# Designing a minibinder for a Bacillaceae enoyl-CoA hydratase/isomerase family protein

The target is an enoyl-CoA hydratase/isomerase family protein from Bacillaceae: MSNVVLGEKQGDGSLLITINRPEKRNAINYEVMERLGDVLSDAESDETVKMLMLTGRVDAAFCSGGDLSEFHTLPTEKEAYKMLSKMGMVVNKLATFPKPTAAFLNGTAVGEGAEFAAACDYRIARENSRFGFIQGK

The starting binder: ERKWVLILNGNLDASTEESRENALAFSRLFIRILEEEAEESDDEDDNAERQADIEALRALVARIEAADGTPVRVQPQ

All structures and outcomes here are computed predictions, not measurements.

## Round 1: K3Y+W4D

Problem: The binder's Lys3 makes a backbone hydrogen bond with the target's Glu127, while Trp4, on its first strand, rests against target residues Phe104, Leu105 and Ile124 through Arg126. What does K3Y+W4D do?

Solution: The calculation disfavors the pair, and the starting design remains the running best. No reliable bound arrangement emerges. Replacing a broad ring with a small, charged aspartate probably suits this largely hydrophobic patch poorly, though the two substitutions cannot be judged separately.

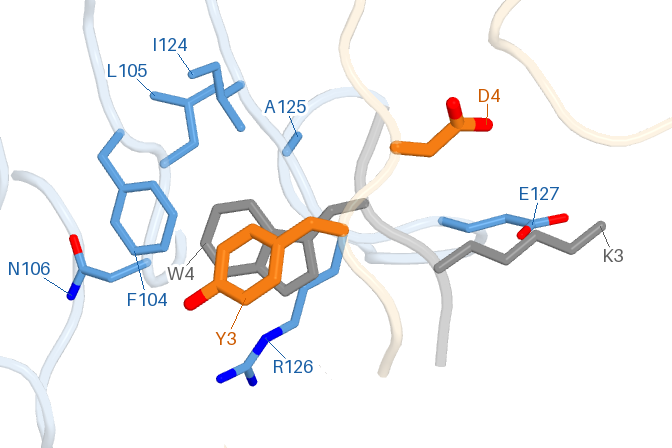
W4D and K3Y near the target's Phe104, Ile124, Arg126 and Glu127, with old side chains gray, new ones orange and target residues blue. Throughout, dashed lines are the polar contacts of just the one model drawn; the description keeps to bonds found in a majority of the models.

## Round 2: S19V+E36R

Problem: On the binder's first helix, Ser19 only grazes the target's Tyr122, and Glu36 has no lasting partner. How does S19V+E36R fare?

Solution: Predicted affinity increases, making this the running best. Val19 still just brushes Tyr122, but Arg36 forms a salt bridge with the target's Glu8. The binder's Asn9 also gains hydrogen bonds to the target's Arg123 and Cys120 backbone. Turning a like charge into an opposite one is a plausible explanation, although neither substitution is tested alone.

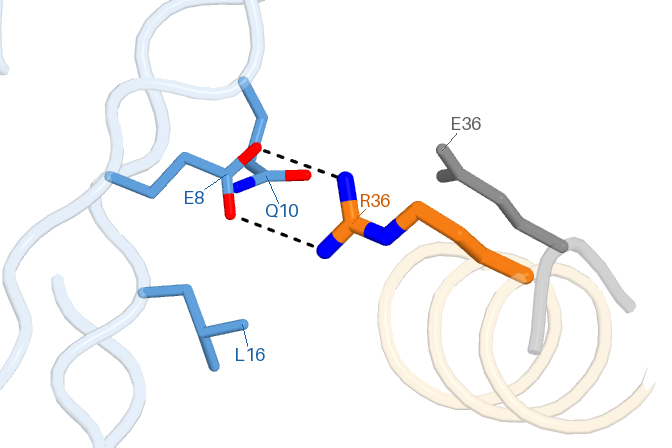
E36R beside the target's Glu8, Gln10 and Leu16.

## Round 3: W4Y+F26L+I33V

Problem: The binder's Trp4 covers the target's Phe104 patch, and Ile33 touches the target's Leu16. Binder residue Phe26, on the first helix, fills a pocket lined by the target's Met51 through Met53, Pro100 through Ala102, and Tyr122. What follows from W4Y+F26L+I33V?

Solution: Predicted affinity holds about level, so the running best stands. Tyr4 and Val33 keep their predecessors' partners, while Leu26 loses Leu52, Pro100 and Thr101. A gain at one position could be masking a loss at another.

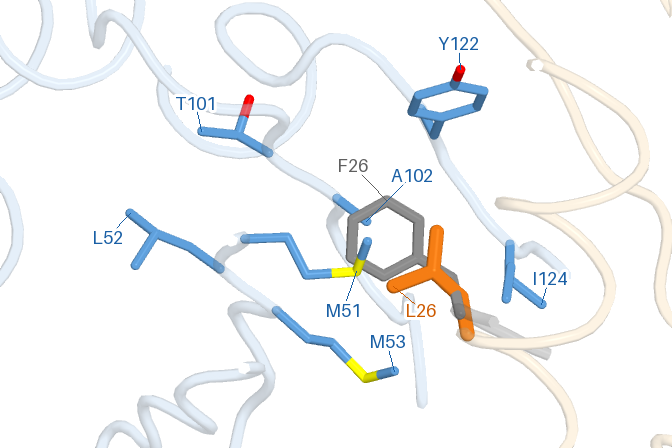
F26L among the target's Met51, Met53, Ala102 and Tyr122.

## Round 4: F30Q

Problem: One helical turn beyond Phe26, the binder's Phe30 lies against the target's Met53, Phe104 and Ile124. What is the effect of F30Q?

Solution: The calculation is roughly indifferent, and Phe30 stays. Gln30 gives up Ile124 but still reaches Met53 and Phe104. Its methylene groups may provide enough nonpolar surface to make a ring unnecessary.

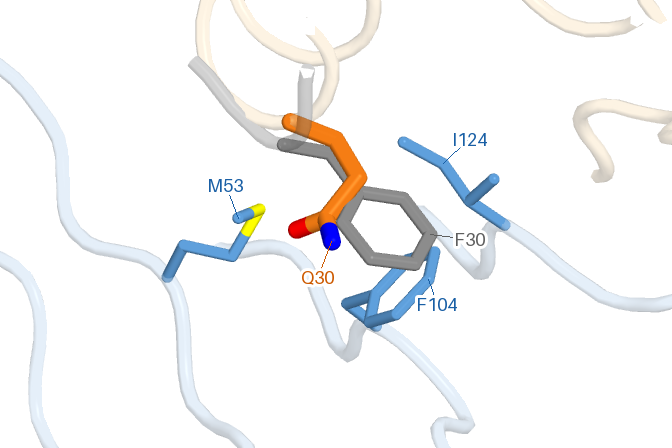
F30Q with the target's Met53, Phe104 and Ile124.

## Round 5: F26Y

Problem: The binder's Phe26 sits between the target's Met51–Met53 and Pro100–Ala102 stretches. F26Y adds a hydroxyl to its ring. How does the design respond?

Solution: Predicted affinity decreases sharply, and the substitution is dropped. The model finds no convincing placement for the binder, so contacts cannot explain the result. A buried hydroxyl needs room and well-aligned hydrogen-bond partners, which this particular design may not offer.

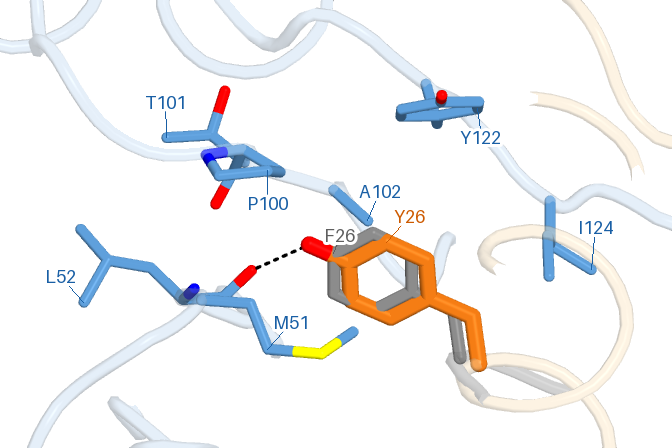
F26Y near the target's Leu52, Pro100, Thr101 and Tyr122.

## Round 6: L12N+F26Q

Problem: The binder's Leu12, in a loop, leans on the target's Asp121 and Tyr122, while Phe26 occupies the target's Met53 pocket. What comes of L12N+F26Q?

Solution: This pair is strongly disfavored by the calculation and is set aside. Asn12 hydrogen-bonds to the backbone of Asp121, and Gln26 to that of Leu52. However, both lose touch with Tyr122, and Gln26 also misses Pro100 and Thr101. The new hydrogen bonds apparently cannot repay the lost hydrophobic contact, though each substitution's share is unknown.

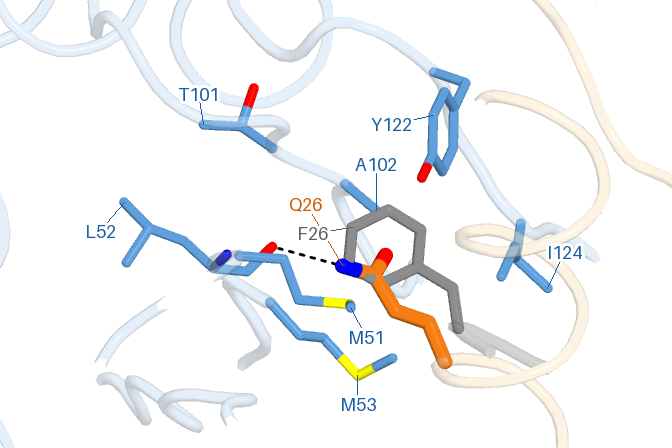
F26Q with the target's Met51, Leu52, Met53 and Ala102.

## Round 7: W4Q+V5P+L6F

Problem: Along the binder's first strand, Trp4 covers the target's Phe104 patch, Val5 pairs backbones with the target's Ala125, and Leu6 meets the target's Tyr122. Where does W4Q+V5P+L6F lead?

Solution: The trio is expected to hurt and is not kept. The modeled strand slips by two residues: Phe6 takes Trp4's place, Ile7 pairs with Ala125, and Pro5 replaces Lys3 opposite the target's Glu127. Gln4 moves toward the target's Arg126 and Asn128. Proline lacks the amide hydrogen used in strand pairing, which may encourage the slip, and the patch seems to attract whichever ring is available.

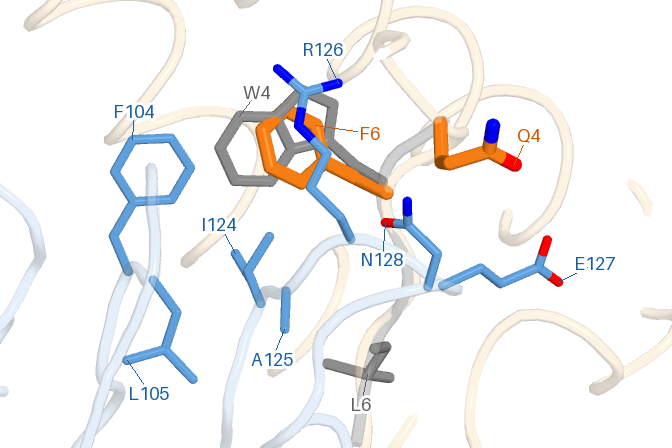
W4Q and L6F near the target's Phe104, Ile124, Arg126 and Asn128, with the old binder laid onto the new pose.

## Round 8: D46N

Problem: On the binder's second helix, Asp46 sits close to another negative charge, the target's Asp59. What does D46N change?

Solution: Predicted affinity hardly moves, leaving the running best as it is. The neutral Asn46 makes only glancing contact with Asp59. The repulsion was probably mild, perhaps because water screens it.

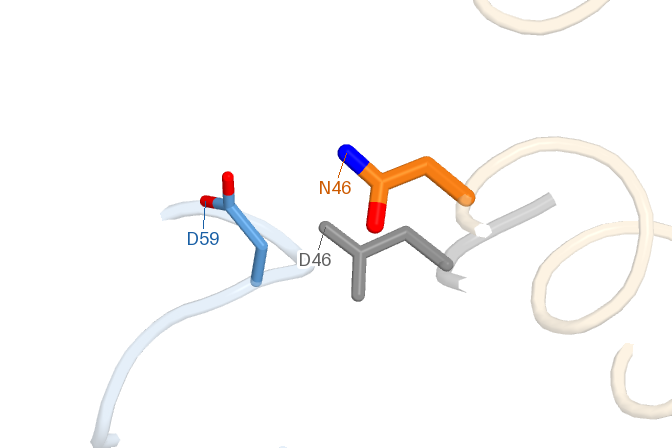
D46N next to the target's Asp59.

## Round 9: N9D+D53Y

Problem: The binder's Asn9 hydrogen-bonds to the target's Arg123 and to the backbone of Cys120 and Asp121. The binder's Asp53, on the second helix, forms a salt bridge with the target's Arg126. How does N9D+D53Y turn out?

Solution: A large decrease in predicted affinity rules the pair out. No dependable complex is modeled. Aspartate cannot donate a side-chain hydrogen bond as asparagine does, and tyrosine cannot form the salt bridge, so either could be responsible.

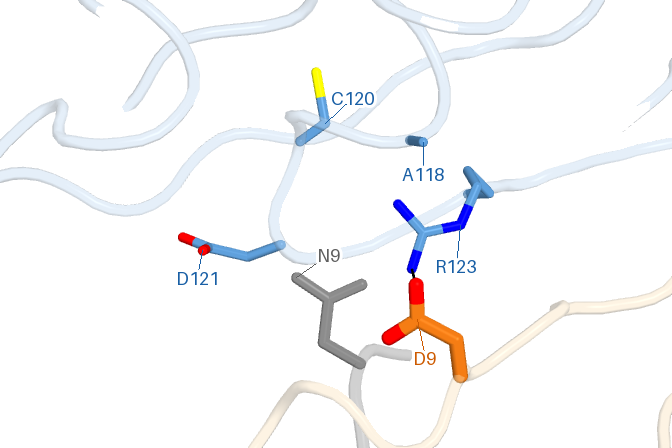
N9D among the target's Cys120, Asp121 and Arg123.

## Round 10: F26L

Problem: The binder's Phe26 spans the target pocket from Met53 to Pro100 and Tyr122. What happens with F26L by itself?

Solution: It is expected to hurt badly, so Phe26 remains. The binder's position on the target becomes uncertain. Leucine may underfill the pocket, and the level result in round 3 suggests that W4Y, I33V or both compensated there.

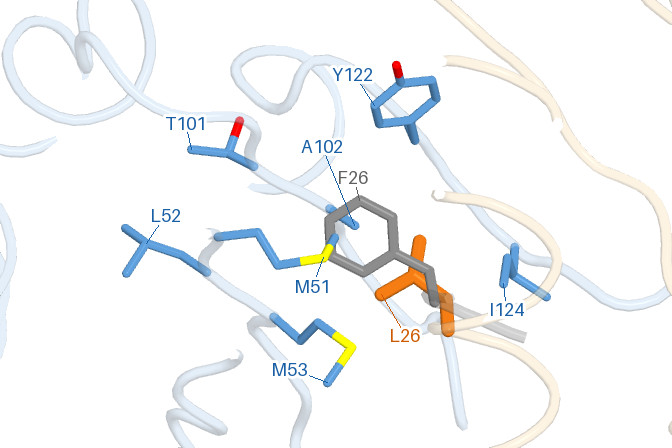
F26L near the target's Leu52, Met53, Thr101 and Tyr122.

## Round 11: W4Y

Problem: The binder's Trp4 contacts the target's Phe104, Ile124, Ala125 and Arg126. What does W4Y do alone?

Solution: The calculation favors it, and Tyr4 joins the running best. It keeps all four partners and adds a hydrogen bond to Arg126. The binder's Lys3 gains a salt bridge with the target's Glu127, and binder residues Arg2 and Ile33 now touch the target's Arg126 and Gln10, respectively. The smaller ring may help the strand settle, since the hydrogen bond is not a constant feature of Tyr4.

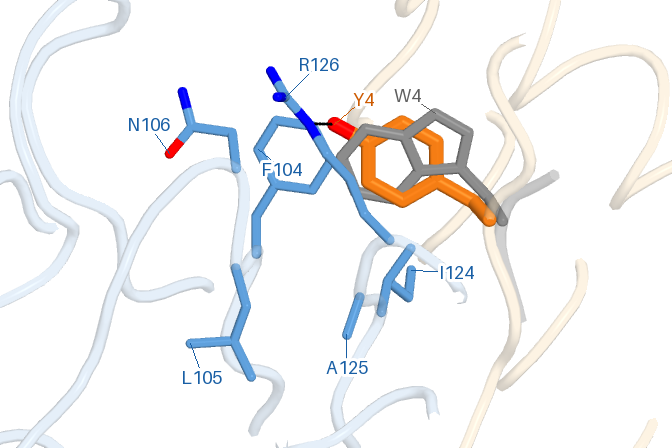
W4Y against the target's Phe104, Ile124, Ala125 and Arg126.

## Round 12: F26V

Problem: With Tyr4 in place, the binder's Phe26 touches the target's Met51, Met53, Pro100 through Ala102, and Tyr122. How does F26V compare?

Solution: Predicted affinity decreases, and the running best is unchanged. Val26 reaches only Met51, Met53 and Ala102. A few contacts appear elsewhere, but the binder's Asn9 loses its bonds to the target's Cys120 and Arg123, and Asp53 loses its salt bridge. Valine is probably too short for the pocket, and its branched shape is less suited to a helix.

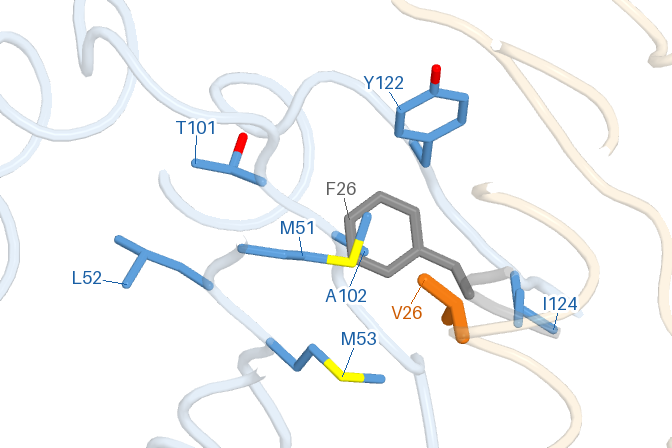
F26V with the target's Met51, Met53 and Ala102.

## Round 13: F26T

Problem: The binder's Phe26 again starts in the target pocket around Met53 and Ala102. What is the result of F26T?

Solution: Threonine is disfavored by the calculation and goes no further. Thr26 touches just the target's Met53 and Ile124. Its helix picks up other contacts, but the binder's Lys3 and Arg32 lose their salt bridges to the target's Glu127 and Asp12. A small, polar side chain likely leaves the pocket partly empty and lets the binder shift.

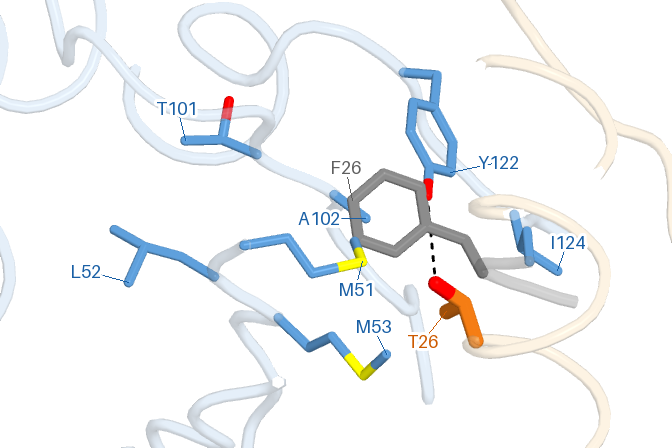
F26T near the target's Met53 and Ile124.

## Round 14: L8E

Problem: Leu8, on the binder's first strand, rests against the target's Tyr122. What difference does L8E make?

Solution: The calculation sees little difference, and Leu8 is retained. Glu8 in the binder still touches Tyr122, perhaps through its nonpolar stem. The binder's Asp53 trades its salt bridge for contact with the target's Phe104, suggesting that this bridge is dispensable.

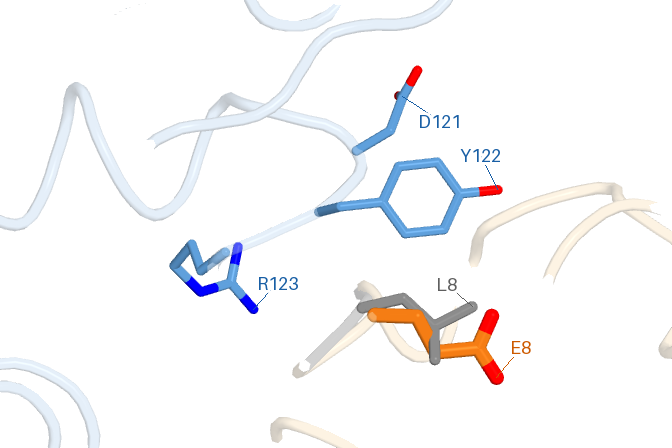
L8E alongside the target's Asp121, Tyr122 and Arg123.

## Round 15: R2M

Problem: Near the binder's N-terminus, Arg2 lies against the target's Arg126, bringing two positive charges together. How does R2M fare?

Solution: Predicted affinity is essentially unchanged, so Arg2 stays. Met2 preserves the contact without the charge, but the binder's Lys3 loses its salt bridge and Ile33 parts from the target's Gln10. Any relief from repulsion may be small or offset by these losses.

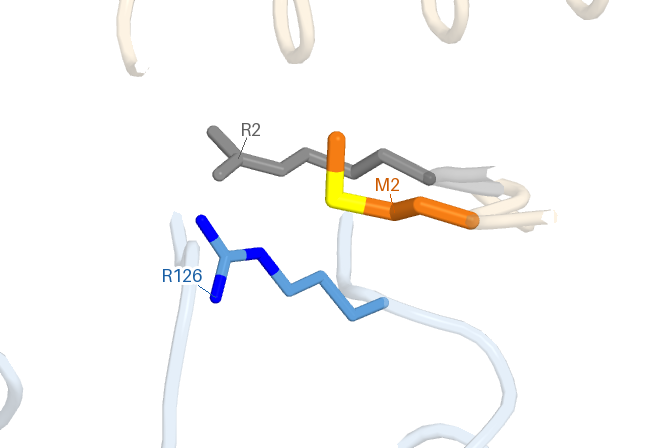
R2M beside the target's Arg126.

## Round 16: F26Y+F30Q+G69E

Problem: The binder's Phe26 fills the target's Met53 pocket, Phe30 touches the target's Met53 and Phe104, and Gly69, in a binder loop, has no stable target contact. What does F26Y+F30Q+G69E produce?

Solution: The combination is expected to help and becomes the running best. Tyr26 keeps the pocket contacts and hydrogen-bonds to the backbone of the target's Leu52, Pro100 and Thr101. Gln30 retains both partners, Glu69 has no steady one, and the binder's Arg73 gains a salt bridge with the target's Glu127.

The contrast with round 5 shows how much context matters. A slimmer, more flexible residue at position 30 might let Tyr26 align its hydroxyl, but Glu69 and Tyr4 also distinguish the two designs, so no single substitution earns the credit.

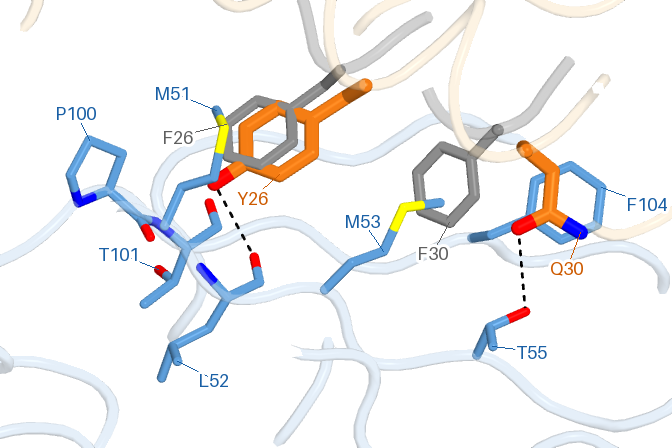
F26Y and F30Q among the target's Leu52, Met53, Pro100, Thr101 and Phe104.

## What this target wants from a binder

The best design overall comes from round 16 and carries W4Y+S19V+F26Y+F30Q+E36R+G69E. Its interface is confidently modeled, and the calculation strongly favors it over the start.

Its sequence: ERKYVLILNGNLDASTEEVRENALAYSRLQIRILEREAEESDDEDDNAERQADIEALRALVARIEAADETPVRVQPQ

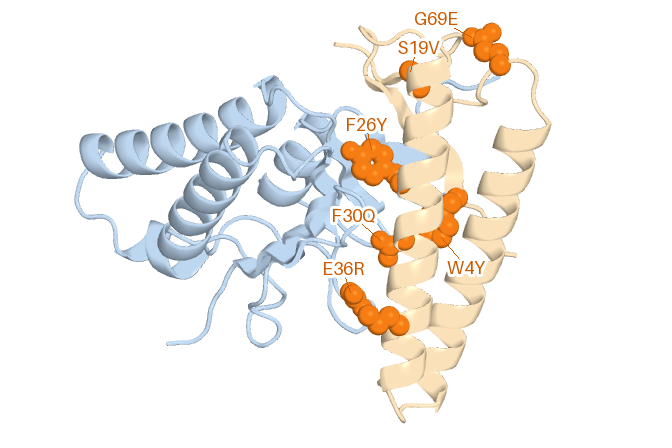
The final complex, with the target pale blue, the binder pale orange and side chains that differ from the start as orange spheres.

The predictions favor a binder strand that pairs its backbone, through positions 3, 5, 7 and 9, with the target's Asp121–Glu127 stretch. Position 4 does best with an aromatic ring over the target's Phe104 and Ile124, tyrosine more so than tryptophan. The favored designs keep the binder's Asn9 as a hydrogen-bonding anchor and Leu12 against the target's Tyr122.

On the binder's first helix, the predictions favor a large ring at position 26. Phenylalanine is the more dependable choice, while tyrosine is favored only alongside Tyr4, Gln30 and Glu69. Arg32 and Arg36 complement the target's Asp12 and Glu8. Binder positions 2, 8, 30 and 46 each tolerate the alternative tried.

The calculations argue against shrinking position 26 on its own. They also disfavor combinations that put proline in the pairing strand, aspartate at position 4 or 9, or polar amides at both 12 and 26.